Reading an antibody interface on a TcmI-family polyketide cyclase

The target is a TcmI family type II polyketide cyclase from Actinomycetes, possibly one domain of a longer protein. Enzymes of this family help fold polyketide chains into aromatic rings. The binder is an antibody Fv, a VH paired with a VL. Every structure and outcome here is computed by a prediction model; none has been tested in the laboratory.

Target sequence: MHRTLIVAKMAPSETEAVAKIFADSDASDLPHLIGVRRRTLFRFHELYFHLVEADQDITPDLYKARSHPLYAEINTRLAEHIRPYDPAWREPKDAMAQPFYTWENDHA
Starting design: VH: EVKLVESGGGLGQPGGSLRLSCATSGFKFRVAMMNWARQPPGKALEWLGFIEQGVFSTTTEYSASVKGRFTISRDNSQGILYLQMNTLRAEDSATYYCARQNQNGFDYWGQGTSVTVSS VL: DVLMTQTPLSLPVSLGDQASISCRFSQSLSPSTIKYLLEWYLQKSGQSPKLLIYKASNRASGVPDRFSGSGSGTDFTLKISRVEAEDLGVYYCFQRAQYPFTFGGGTKLEIK

Modelled complex:
């Protein structure tokens, strides 16, 4: 299972709107085009965390999907609520957290 | 009240240029997806392209019939959508519409502005 | 480009008739993609287009319940259960599932 963690800014009052935007998008083909198995959204104060779990690294298919109408739709709707953590960020990769430690229980 | 009003139509010459405007009010223009479409006299509607603002960048898409000749842009401070029409052809003669897009489709359309390109 | 074929091109009716308009795609797109990004528009004479149906089957705000949309795969249908004078005009199907976005060729609903 591959994990991608996307970090951004979102005011605490925006959680219901953002959840609805993803619910609408997740009812479409878009998660299948990117290869999403599970999506979990977290808020901590004004920080937004977006955990994507998939069978493989989603980055190639995510970047291919950026030219798809379904991506344009959710990306535009999210732009009202989600802001880059750093205003110098220009693309989705800039928002992806880098893993630096992983542990698994091999006896499970 | 959502309003879209096109202007700038008129007579153009082959190889020339024309710039159409779509003045908007009653909604948050900066984050709206905006489209251009046209309709030659007595013919079907044709989608031309859109402009949208994503989390990181602005993007556009165009139909094959106008790509490389037409440019969609907008002025977020004034709430105006533009269509720059270069290298005009006789087949560009049409009524041009702007439309707002939401997740359910093109929910508001302007009244249209007529473009005639002399042959 | 996705070619959308509408039939019939002209549909003469009497007021009160049932009307049925077909939209067929030139190629198969994902059923869930089409379903969410197929619309029907009505353009009355001298007017701008107006959204009637979105997501293949949902009526837009203010659209009477005599309008219904259905279909799957490459074949979609708009039905009007009892045609009224205000329903006359040209109907377009429209897809936003693949660039470039495309309209059908239109169906003119007119009085016999």
């Amino acid at each position: 299972m591959h994990r991608t963690l996307i970090v951004a800014k979102m005011a605490p009052s925006e959680t219901e709107a953002v959840a609805k935007i993803f619910a609408d998008s997740d009812a479409s083909d878009l998660p299948h085009l990117i290869g999403v198995r599970r999506r979990t959204l977290f808020r901590f104060h004004e920080l937004y965390f977006h955990l994507v779990e998939a069978d493989q690294d989603i980055t190639p298919d995510l970047y291919k999907a950026r030219s798809h109408p379904l991506y344009a739709e959710i990306n535009t709707r999210l732009a009202e609520h989600i802001r880059p953590y750093d205003p110098a960020w220009r693309e989705p990769k800039d928002a992806m957290a880098q893993p630096f430690y992983t542990w698994e229980n091999d006896h499970a | 009240e959502v309003k879209l009003v096109e202007s700038g139509g008129g007579l153009g010459q082959p190889g020339g240029s024309l710039r159409l405007s779509c003045a908007t009010s009653g909604f948050k223009f900066r984050v709206a997806m905006m489209n251009w479409a046209r309709q030659p006299p007595g013919k079907a509607l044709e989608w031309l392209g859109f402009i949208e603002q994503g989390v990181f960048s602005t993007t556009t898409e165009y139909s094959a019939s106008v790509k490389g000749r037409f440019t969609i842009s907008r002025d977020n401070s004034q709430g105006i959508l533009y269509l720059q029409m270069n290298t005009l052809r006789a087949e560009d003669s049409a009524t041009y519409y702007c439309a707002r897009q939401n997740q359910n489709g093109f929910d508001y359309w302007g009244q249209g502005t007529s473009v005639t390109v002399s042959s | 480009d996705v070619l959308m074929t509408q039939t019939p091109l002209s549909l003469p009716v009497s007021l009160g008739d049932q009307a049925s308009i077909s939209c067929r795609f030139s190629q198969s797109l994902s059923p869930s993609t089409i379903k969410y990004l197929l619309e029907w528009y009505l353009q009355k004479s001298g007017q701008s287009p107006k959204l009637l149906i979105y997501k293949a089957s949902n009526r837009a705000s203010g659209v009477p319940d005599r309008f219904s949309g259905s279909g799957s795969g490459t074949d979609f249908t708009l039905k009007i259960s009892r045609v009224e004078a205000e329903d006359l005009g040209v109907y377009y199907c429209f897809q936003r599932a693949q660039y470039p976005f495309t309209f059908g060729g239109g169906t003119k609903l007119e009085i016999k």

Residues are numbered sequentially along each chain, not by an antibody scheme. In the starting model, VH covers the target's helix around Thr76 to Glu80 and the loop and turn from Pro84 to Pro92. There, VH Val55 packs among Leu78, Ala79 and Pro84, and VH Phe56 lies along Pro84 to Pro92. VL covers two other stretches: Ser30, Ser32, Thr33 and Tyr36 meet Ala27 to Asp29, while Leu37, Tyr99 and Phe101 meet Ser67 to Leu70. Each variant below is made from the working design of the moment.

1. Q: Should Val31Arg/Ala32Glu/Val55Asp, all in VH, be considered a gain-of-binding variant?
A: No, it is predicted to lose binding, by a wide margin. Val31 packs on target Glu80, Ala32 makes no steady contact, and Val55 sits against Leu78, Ala79 and Pro84. The variant yields no reliable pose, so its new contacts can't be read. A charged Asp55 probably suits that nonpolar surface badly, though the three replacements are not separated. The working design stays.

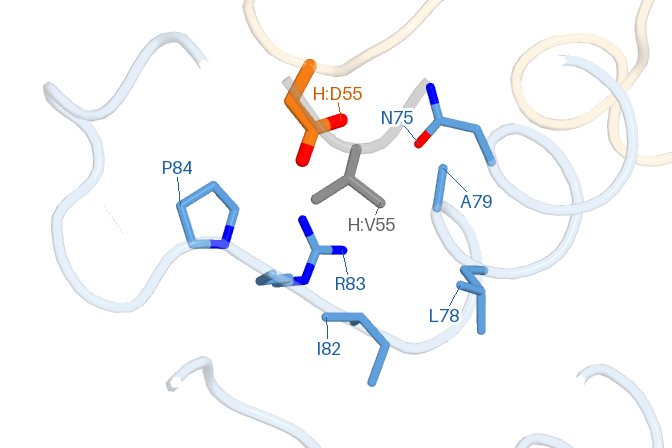
VH Val55Asp laid onto the earlier pose, near target Asn75, Leu78, Ala79 and Pro84; old side chain gray, new one orange, target residues blue. Here and below, any dashes link polar atoms that lie close in one sampled model; some don't hold up in repeat predictions, and the text doesn't count them.

2. Q: Does the VL Gln98Glu variant retain less affinity for the target than the working design?
A: Yes, it is predicted to retain less, a plain drop. Gln98 only grazes target Pro69, and so does Glu98. The contacts don't explain the loss. The replacement is dropped.

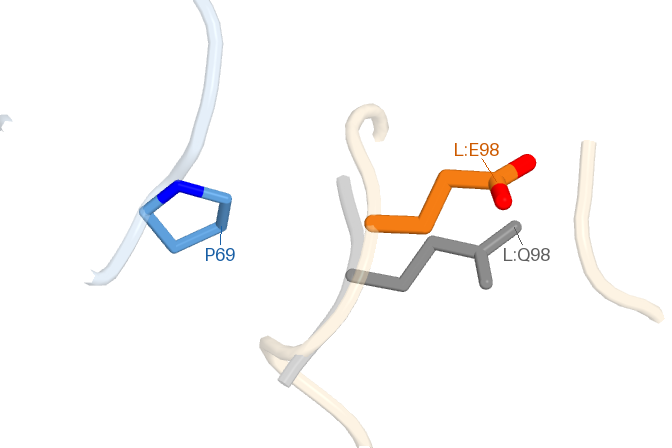
VL Gln98Glu beside target Pro69.

3. Q: Does the Gly54Asp (VH)/Ser30Arg/Tyr36Asn (both VL) variant weaken or strengthen the association of the binder with the target?
A: Weakens it greatly, by prediction. Gly54 brushes target Asn75 and Ala79, Ser30 hydrogen-bonds to Asp29, and Tyr36 packs on Ala27 and Ser28 while its side chain bonds to Ala27's backbone. The model can't place the variant with confidence. Asn36 is much shorter than Tyr, which may cost contacts, but the blame can't be divided. The working design is unchanged.

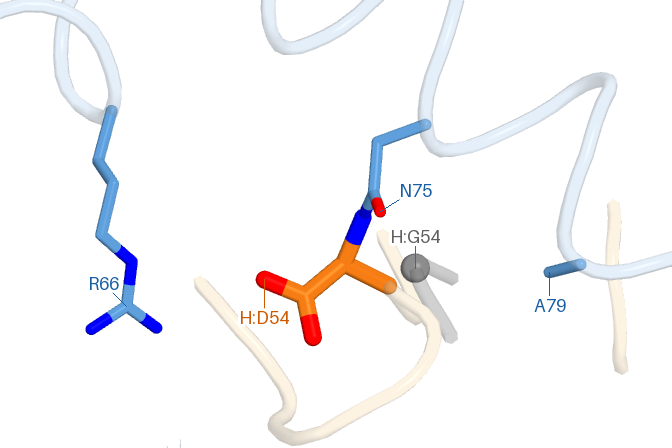
VH Gly54Asp near target Arg66, Asn75 and Ala79.

4. Q: Claim: the Gln53Asn/Gln103Tyr (both VH)/Tyr99Lys (VL) variant is a better binder than the working design. Agree or disagree?
A: Disagree; it is predicted to bind far worse. Gln53 lightly touches Asn75, Thr76 and Ala79, Gln103 packs on Arg77, and Tyr99 packs on Ser67 and Pro69. No dependable pose survives the three replacements. Lys99 lacks the aromatic ring that covers Pro69, one possible reason among several. Nothing is carried forward.

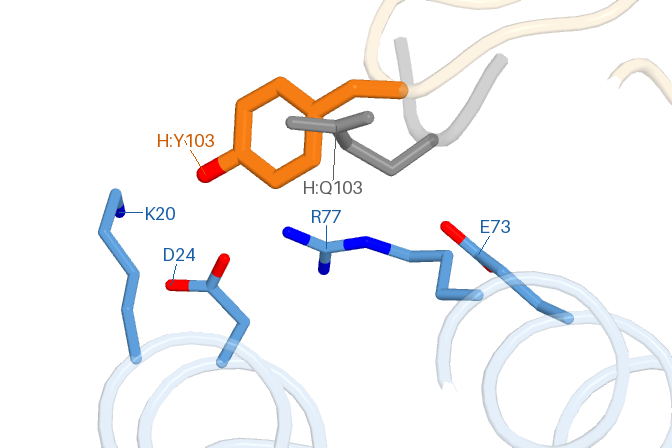
VH Gln103Tyr laid onto the earlier pose, near target Lys20, Asp24, Glu73 and Arg77.

5. Q: Should Ser30Gly/Tyr99Ala, both in VL, be considered a gain-of-binding variant?
A: No, a large loss of binding is predicted. Ser30 hydrogen-bonds to target Asp29, and Tyr99 packs on Ser67 and Pro69. Gly30 has no side chain to offer Asp29 and Ala99 has no ring, so both sites probably lose contact. The pose is unresolved, and the two effects can't be told apart. The working design stands.

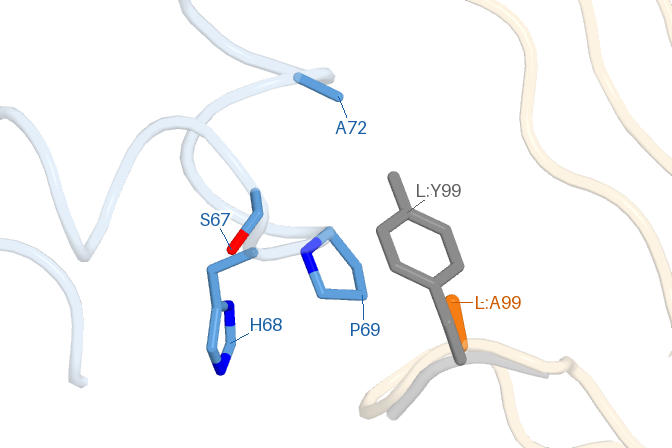
VL Tyr99Ala laid onto the earlier pose, near target Ser67, His68, Pro69 and Ala72.

6. Q: Does the VH Ser57Phe variant retain less affinity for the target than the working design?
A: No, it is predicted to retain about the same. Ser57 makes no steady contact, whereas Phe57 packs on target Arg66. Nearby, Met33 gains Ala72, and Val55 gains Ile82 but loses Pro84. These small exchanges may simply balance. The replacement is not kept.

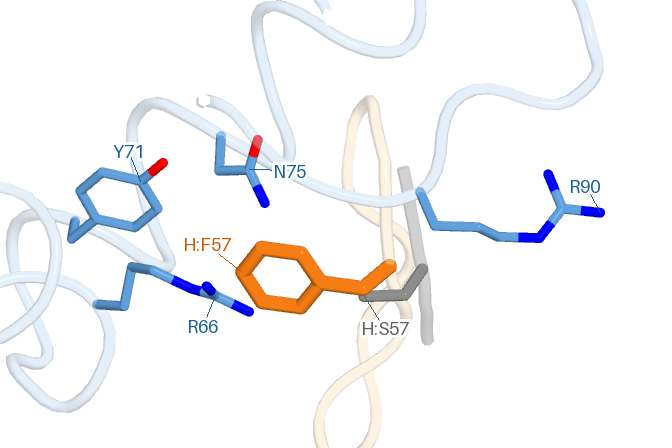
VH Ser57Phe near target Arg66, Tyr71, Asn75 and Arg90.

7. Q: Does the Val55Gly/Phe56Val (both VH)/Tyr36Ala (VL) variant weaken or strengthen the association of the binder with the target?
A: Weakens it, with a large predicted loss. Val55 packs on target Leu78, Ala79 and Pro84, Phe56 on the stretch from Pro84 to Pro92, and Tyr36 on Ala27 and Ser28. All three replacements are smaller, so the likely cost is lost buried surface, shared in unknown proportions. No trustworthy pose results, and the working design remains.

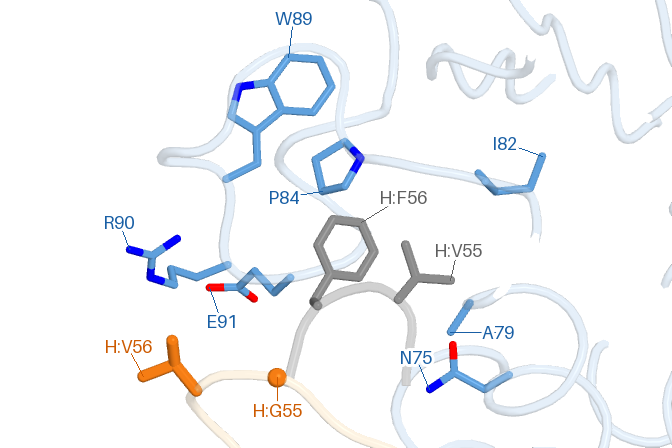
VH Val55Gly and Phe56Val laid onto the earlier pose, near target Asn75, Ala79, Ile82, Pro84 and Trp89 to Glu91.

8. Q: Claim: the Gly54Gln (VH)/Ser30Asn/Leu37Tyr (both VL) variant is a better binder than the working design. Agree or disagree?
A: Disagree; the prediction is much worse binding. Gly54 skims Asn75 and Ala79, Ser30 hydrogen-bonds to Asp29, and Leu37 packs on Leu70. All three replacements are bulkier, so crowding is a fair guess, but with the pose lost it can't be confirmed or pinned to one position. None is adopted.

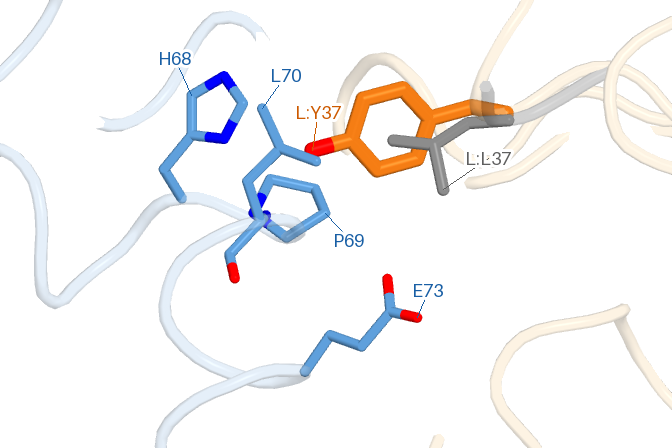
VL Leu37Tyr laid onto the earlier pose, near target His68, Pro69, Leu70 and Glu73.

9. Q: Should Gln103Ile (VH)/Thr33Leu/Tyr36Trp (both VL) be considered a gain-of-binding variant?
A: No, it is predicted to lose binding heavily. Gln103 packs on target Arg77, Thr33 hydrogen-bonds to Asp29 through both backbone and side chain, and Tyr36 contacts Ala27 and Ser28. Leu33 has no polar side-chain group for Asp29, a plausible weakness, though the other two replacements may matter as much. The model finds no firm pose. The working design is kept.

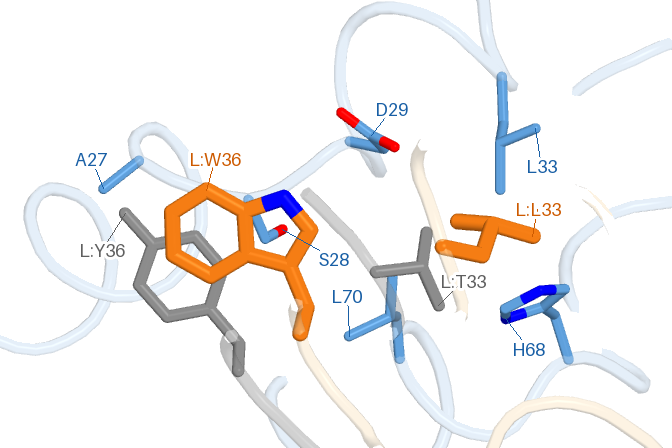
VL Thr33Leu and Tyr36Trp near target Ala27, Ser28, Asp29, Leu33, His68 and Leu70.

10. Q: Does the Lys28Pro (VH)/Tyr36Phe (VL) variant retain less affinity for the target than the working design?
A: No, about the same affinity is predicted. Lys28 forms a salt bridge with target Glu80, and Pro28 has no steady contact. Phe36 can't make Tyr36's side-chain hydrogen bond to Ala27's backbone, but packs on Ser28 and Leu70. Either the lost polar contacts are worth little or the new packing offsets them. Neither replacement is carried forward.

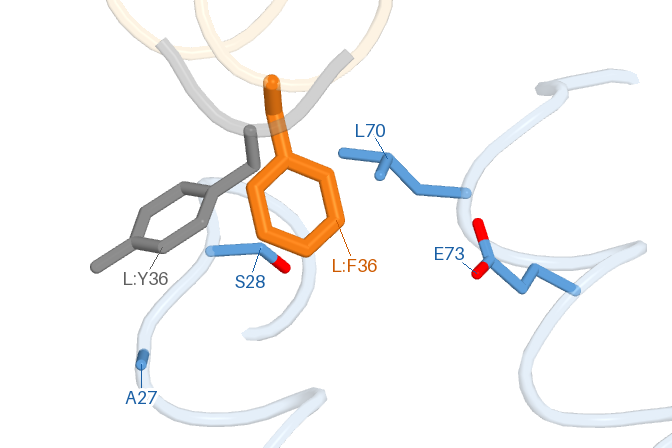
VL Tyr36Phe near target Ala27, Ser28, Leu70 and Glu73.

11. Q: Does the Val55Ile (VH)/Tyr36Arg (VL) variant weaken or strengthen the association of the binder with the target?
A: Strengthens it, with a large predicted gain. Ile55 keeps its backbone hydrogen bond to target Asn75 and its packing on Leu78, Ala79 and Pro84, and adds Ile82. Arg36 gives up Ala27 for Asp24, forming a salt bridge and a side-chain hydrogen bond to its backbone. VL Lys55 also pairs with Asp24, and VH Glu52 reaches Ala72, while VH Gln103 loses its packing on Arg77. Opposite charge at Asp24 and added nonpolar bulk both fit the gain, but their shares are unknown. Both replacements enter the working design.

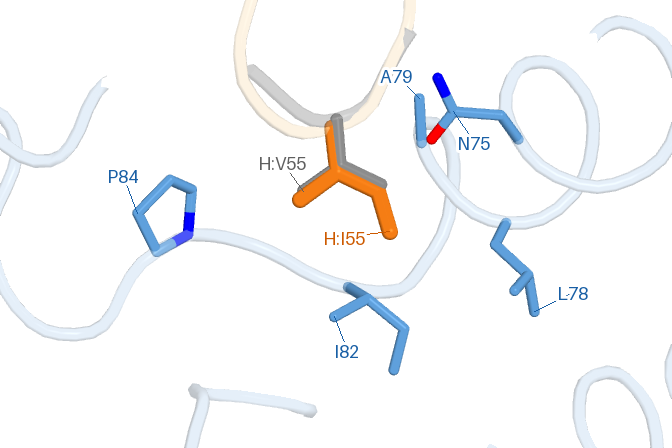
VH Val55Ile near target Asn75, Leu78, Ala79, Ile82 and Pro84.

12. Q: Claim: the Gly54Ser (VH)/Tyr99His (VL) variant is a better binder than the working design. Agree or disagree?
A: Disagree; it is predicted to bind far worse. Gly54 barely meets Asn75 and Ala79, and Tyr99 packs on Ser67, His68 and Pro69. His99 has a smaller ring and may cover less of that patch, yet Ser54 could equally be at fault. The pose is not credible enough to decide. The working design holds.

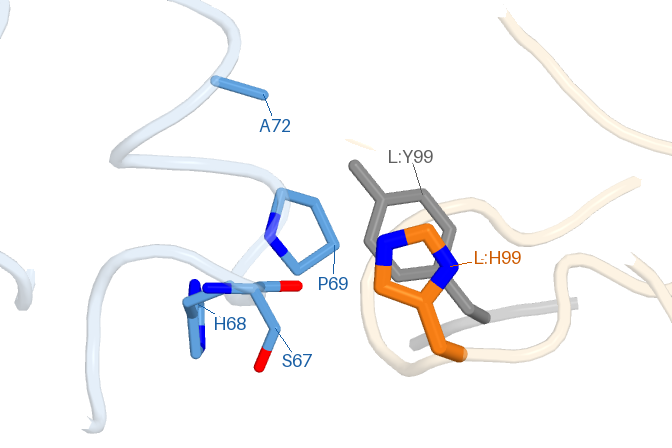
VL Tyr99His near target Ser67, His68, Pro69 and Ala72.

13. Q: Should VH Asn102Thr be considered a gain-of-binding variant?
A: No, binding is predicted to be neutral. Neither Asn102 nor Thr102 has a steady target contact, which fits the flat result. The salt bridge from VL Lys55 to target Asp24 drops out of this model, without a visible penalty. The replacement is not adopted here.

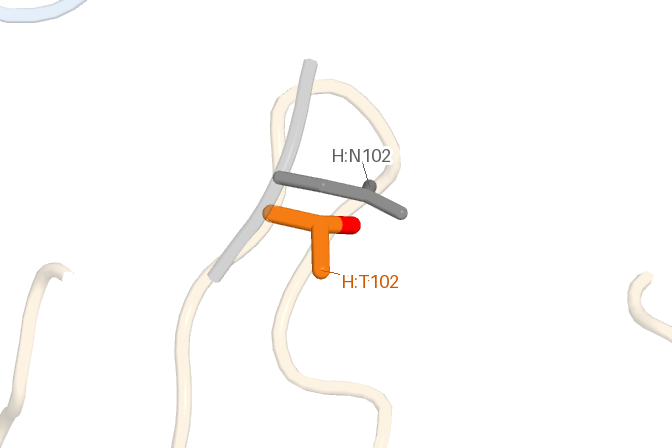
VH Asn102Thr, with no target residue close enough to be drawn.

14. Q: Does the Ser57Glu/Asn102Thr/Gln103Pro variant, all in VH, retain less affinity for the target than the working design?
A: No, it is predicted to hold more, a plain gain. Ser57 has no steady contact, while Glu57 forms a salt bridge with target Arg66. Gln103 only skims Glu73 and Arg77, where Pro103 packs on both. Thr102 still touches nothing and is neutral alone, so the gain more likely comes from Glu57, Pro103 or both. All three replacements join the working design.

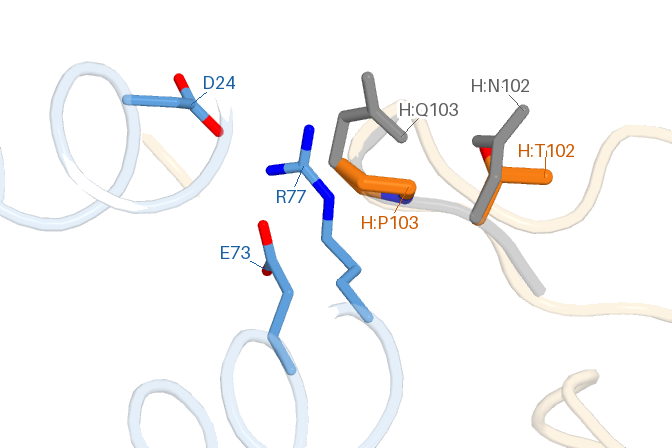
VH Asn102Thr and Gln103Pro near target Asp24, Glu73 and Arg77.

15. Q: Does the VH Glu52Leu variant weaken or strengthen the association of the binder with the target?
A: Strengthens it, a plain predicted gain. Glu52 packs on target Ala72 and hydrogen-bonds to Thr76; Leu52 packs on both. Gln53 gains a backbone hydrogen bond to Thr76, though Glu57 loses its salt bridge with Arg66. Nonpolar Leu probably suits Ala72 better than a charged side chain does. This lone replacement is carried forward.

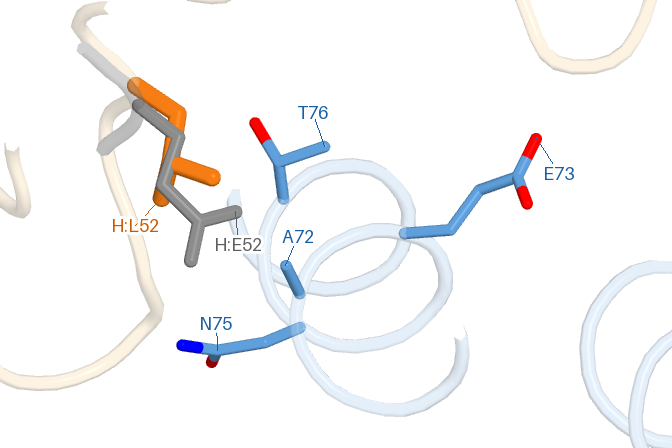
VH Glu52Leu near target Ala72, Glu73, Asn75 and Thr76.

16. Q: Claim: the Gly54Ile (VH)/Phe101Tyr (VL) variant is a better binder than the working design. Agree or disagree?
A: Disagree; much worse binding is predicted. Ile54 packs on target Asn75, and Tyr101 stays on Pro69 as Phe101 does. Val31 gains Ala79 and Glu57 regains Arg66, but the backbone hydrogen bonds from Gln53 to Thr76 and Ile55 to Asn75 vanish, as does Ile55's packing on Ala79. Bulk at position 54 may disturb its neighbors, though Tyr101 isn't ruled out. The working design stays.

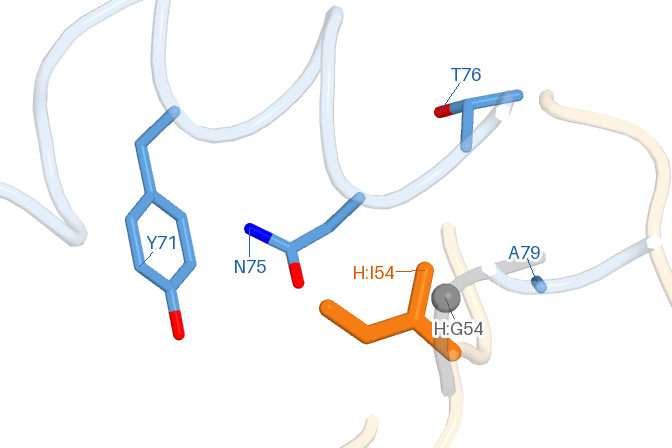
VH Gly54Ile near target Tyr71, Asn75, Thr76 and Ala79.

17. Q: Should Gly54Thr (VH)/Arg36Thr/Arg96Ser (both VL) be considered a gain-of-binding variant?
A: No, a large loss is predicted. Arg36 holds target Asp24 by salt bridge and hydrogen bond and packs on Ser28; Arg96 slightly touches Pro69 and Glu73. Uncharged Thr36 can't form that salt bridge, a likely part of the loss, but Thr54 and Ser96 arrive with it and the pose is unclear. None is kept.

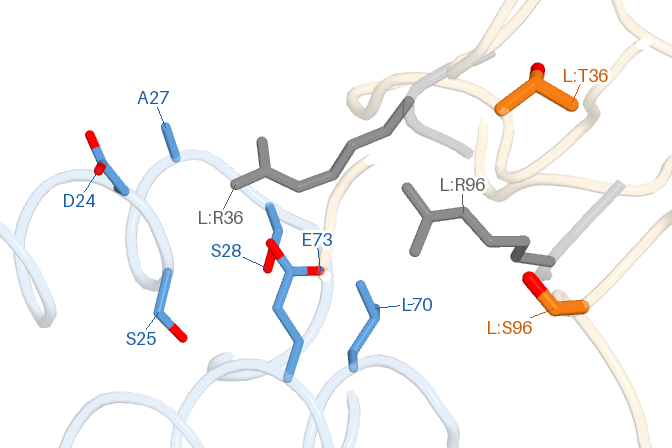
VL Arg36Thr and Arg96Ser near target Asp24, Ser25, Ala27, Ser28, Leu70 and Glu73.

The overall best is therefore the design reached with Glu52Leu. It carries Glu52Leu, Val55Ile, Ser57Glu, Asn102Thr and Gln103Pro in VH and Tyr36Arg in VL, and is predicted to bind far better than the start.

Final design: VH: EVKLVESGGGLGQPGGSLRLSCATSGFKFRVAMMNWARQPPGKALEWLGFILQGIFETTTEYSASVKGRFTISRDNSQGILYLQMNTLRAEDSATYYCARQTPNGFDYWGQGTSVTVSS VL: DVLMTQTPLSLPVSLGDQASISCRFSQSLSPSTIKRLLEWYLQKSGQSPKLLIYKASNRASGVPDRFSGSGSGTDFTLKISRVEAEDLGVYYCFQRAQYPFTFGGGTKLEIK

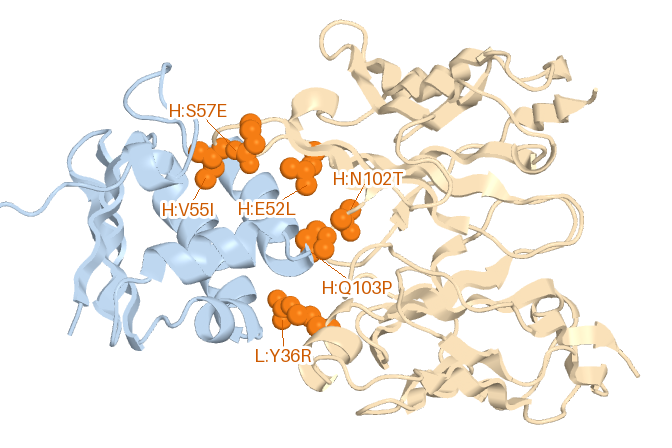
The whole final complex, target pale blue and binder pale orange, with the side chains that differ from the start as orange spheres.

What this target wants from a binder

The predictions favor a nonpolar center in VH. Position 52 favors Leu against Ala72 and Thr76, the clearest lesson because it was tested alone. Position 55 favors Ile or Val beside Leu78 and Ala79; Asp and Gly appear only in failing combinations. Phe56 covers Pro84 to Pro92 and is best left large and aromatic, on the evidence of one mixed variant. Gly54 is best left alone: Asp, Gln, Ser, Ile and Thr all accompany large losses, though never by themselves. Pro103, against Glu73 and Arg77, and Glu57 arrive together in a gain, so their separate worth is open.

In VL, position 36 favors a long, positively charged Arg that reaches Asp24. Phe looks tolerable there, while Asn, Ala, Trp and Thr occur only in failures. Ser30 and Thr33 are best kept as small hydroxyl side chains facing Asp29, and Tyr99 as a full aromatic ring over His68 and Pro69; these lessons too rest on combined replacements. Gln98 should not become Glu, a loss seen in isolation but unexplained. The Lys28 salt bridge with Glu80 looks less essential, since a variant without it holds even. Above all, avoid charge in the nonpolar center, bulk at Gly54 and lost polar partners at Asp24 and Asp29.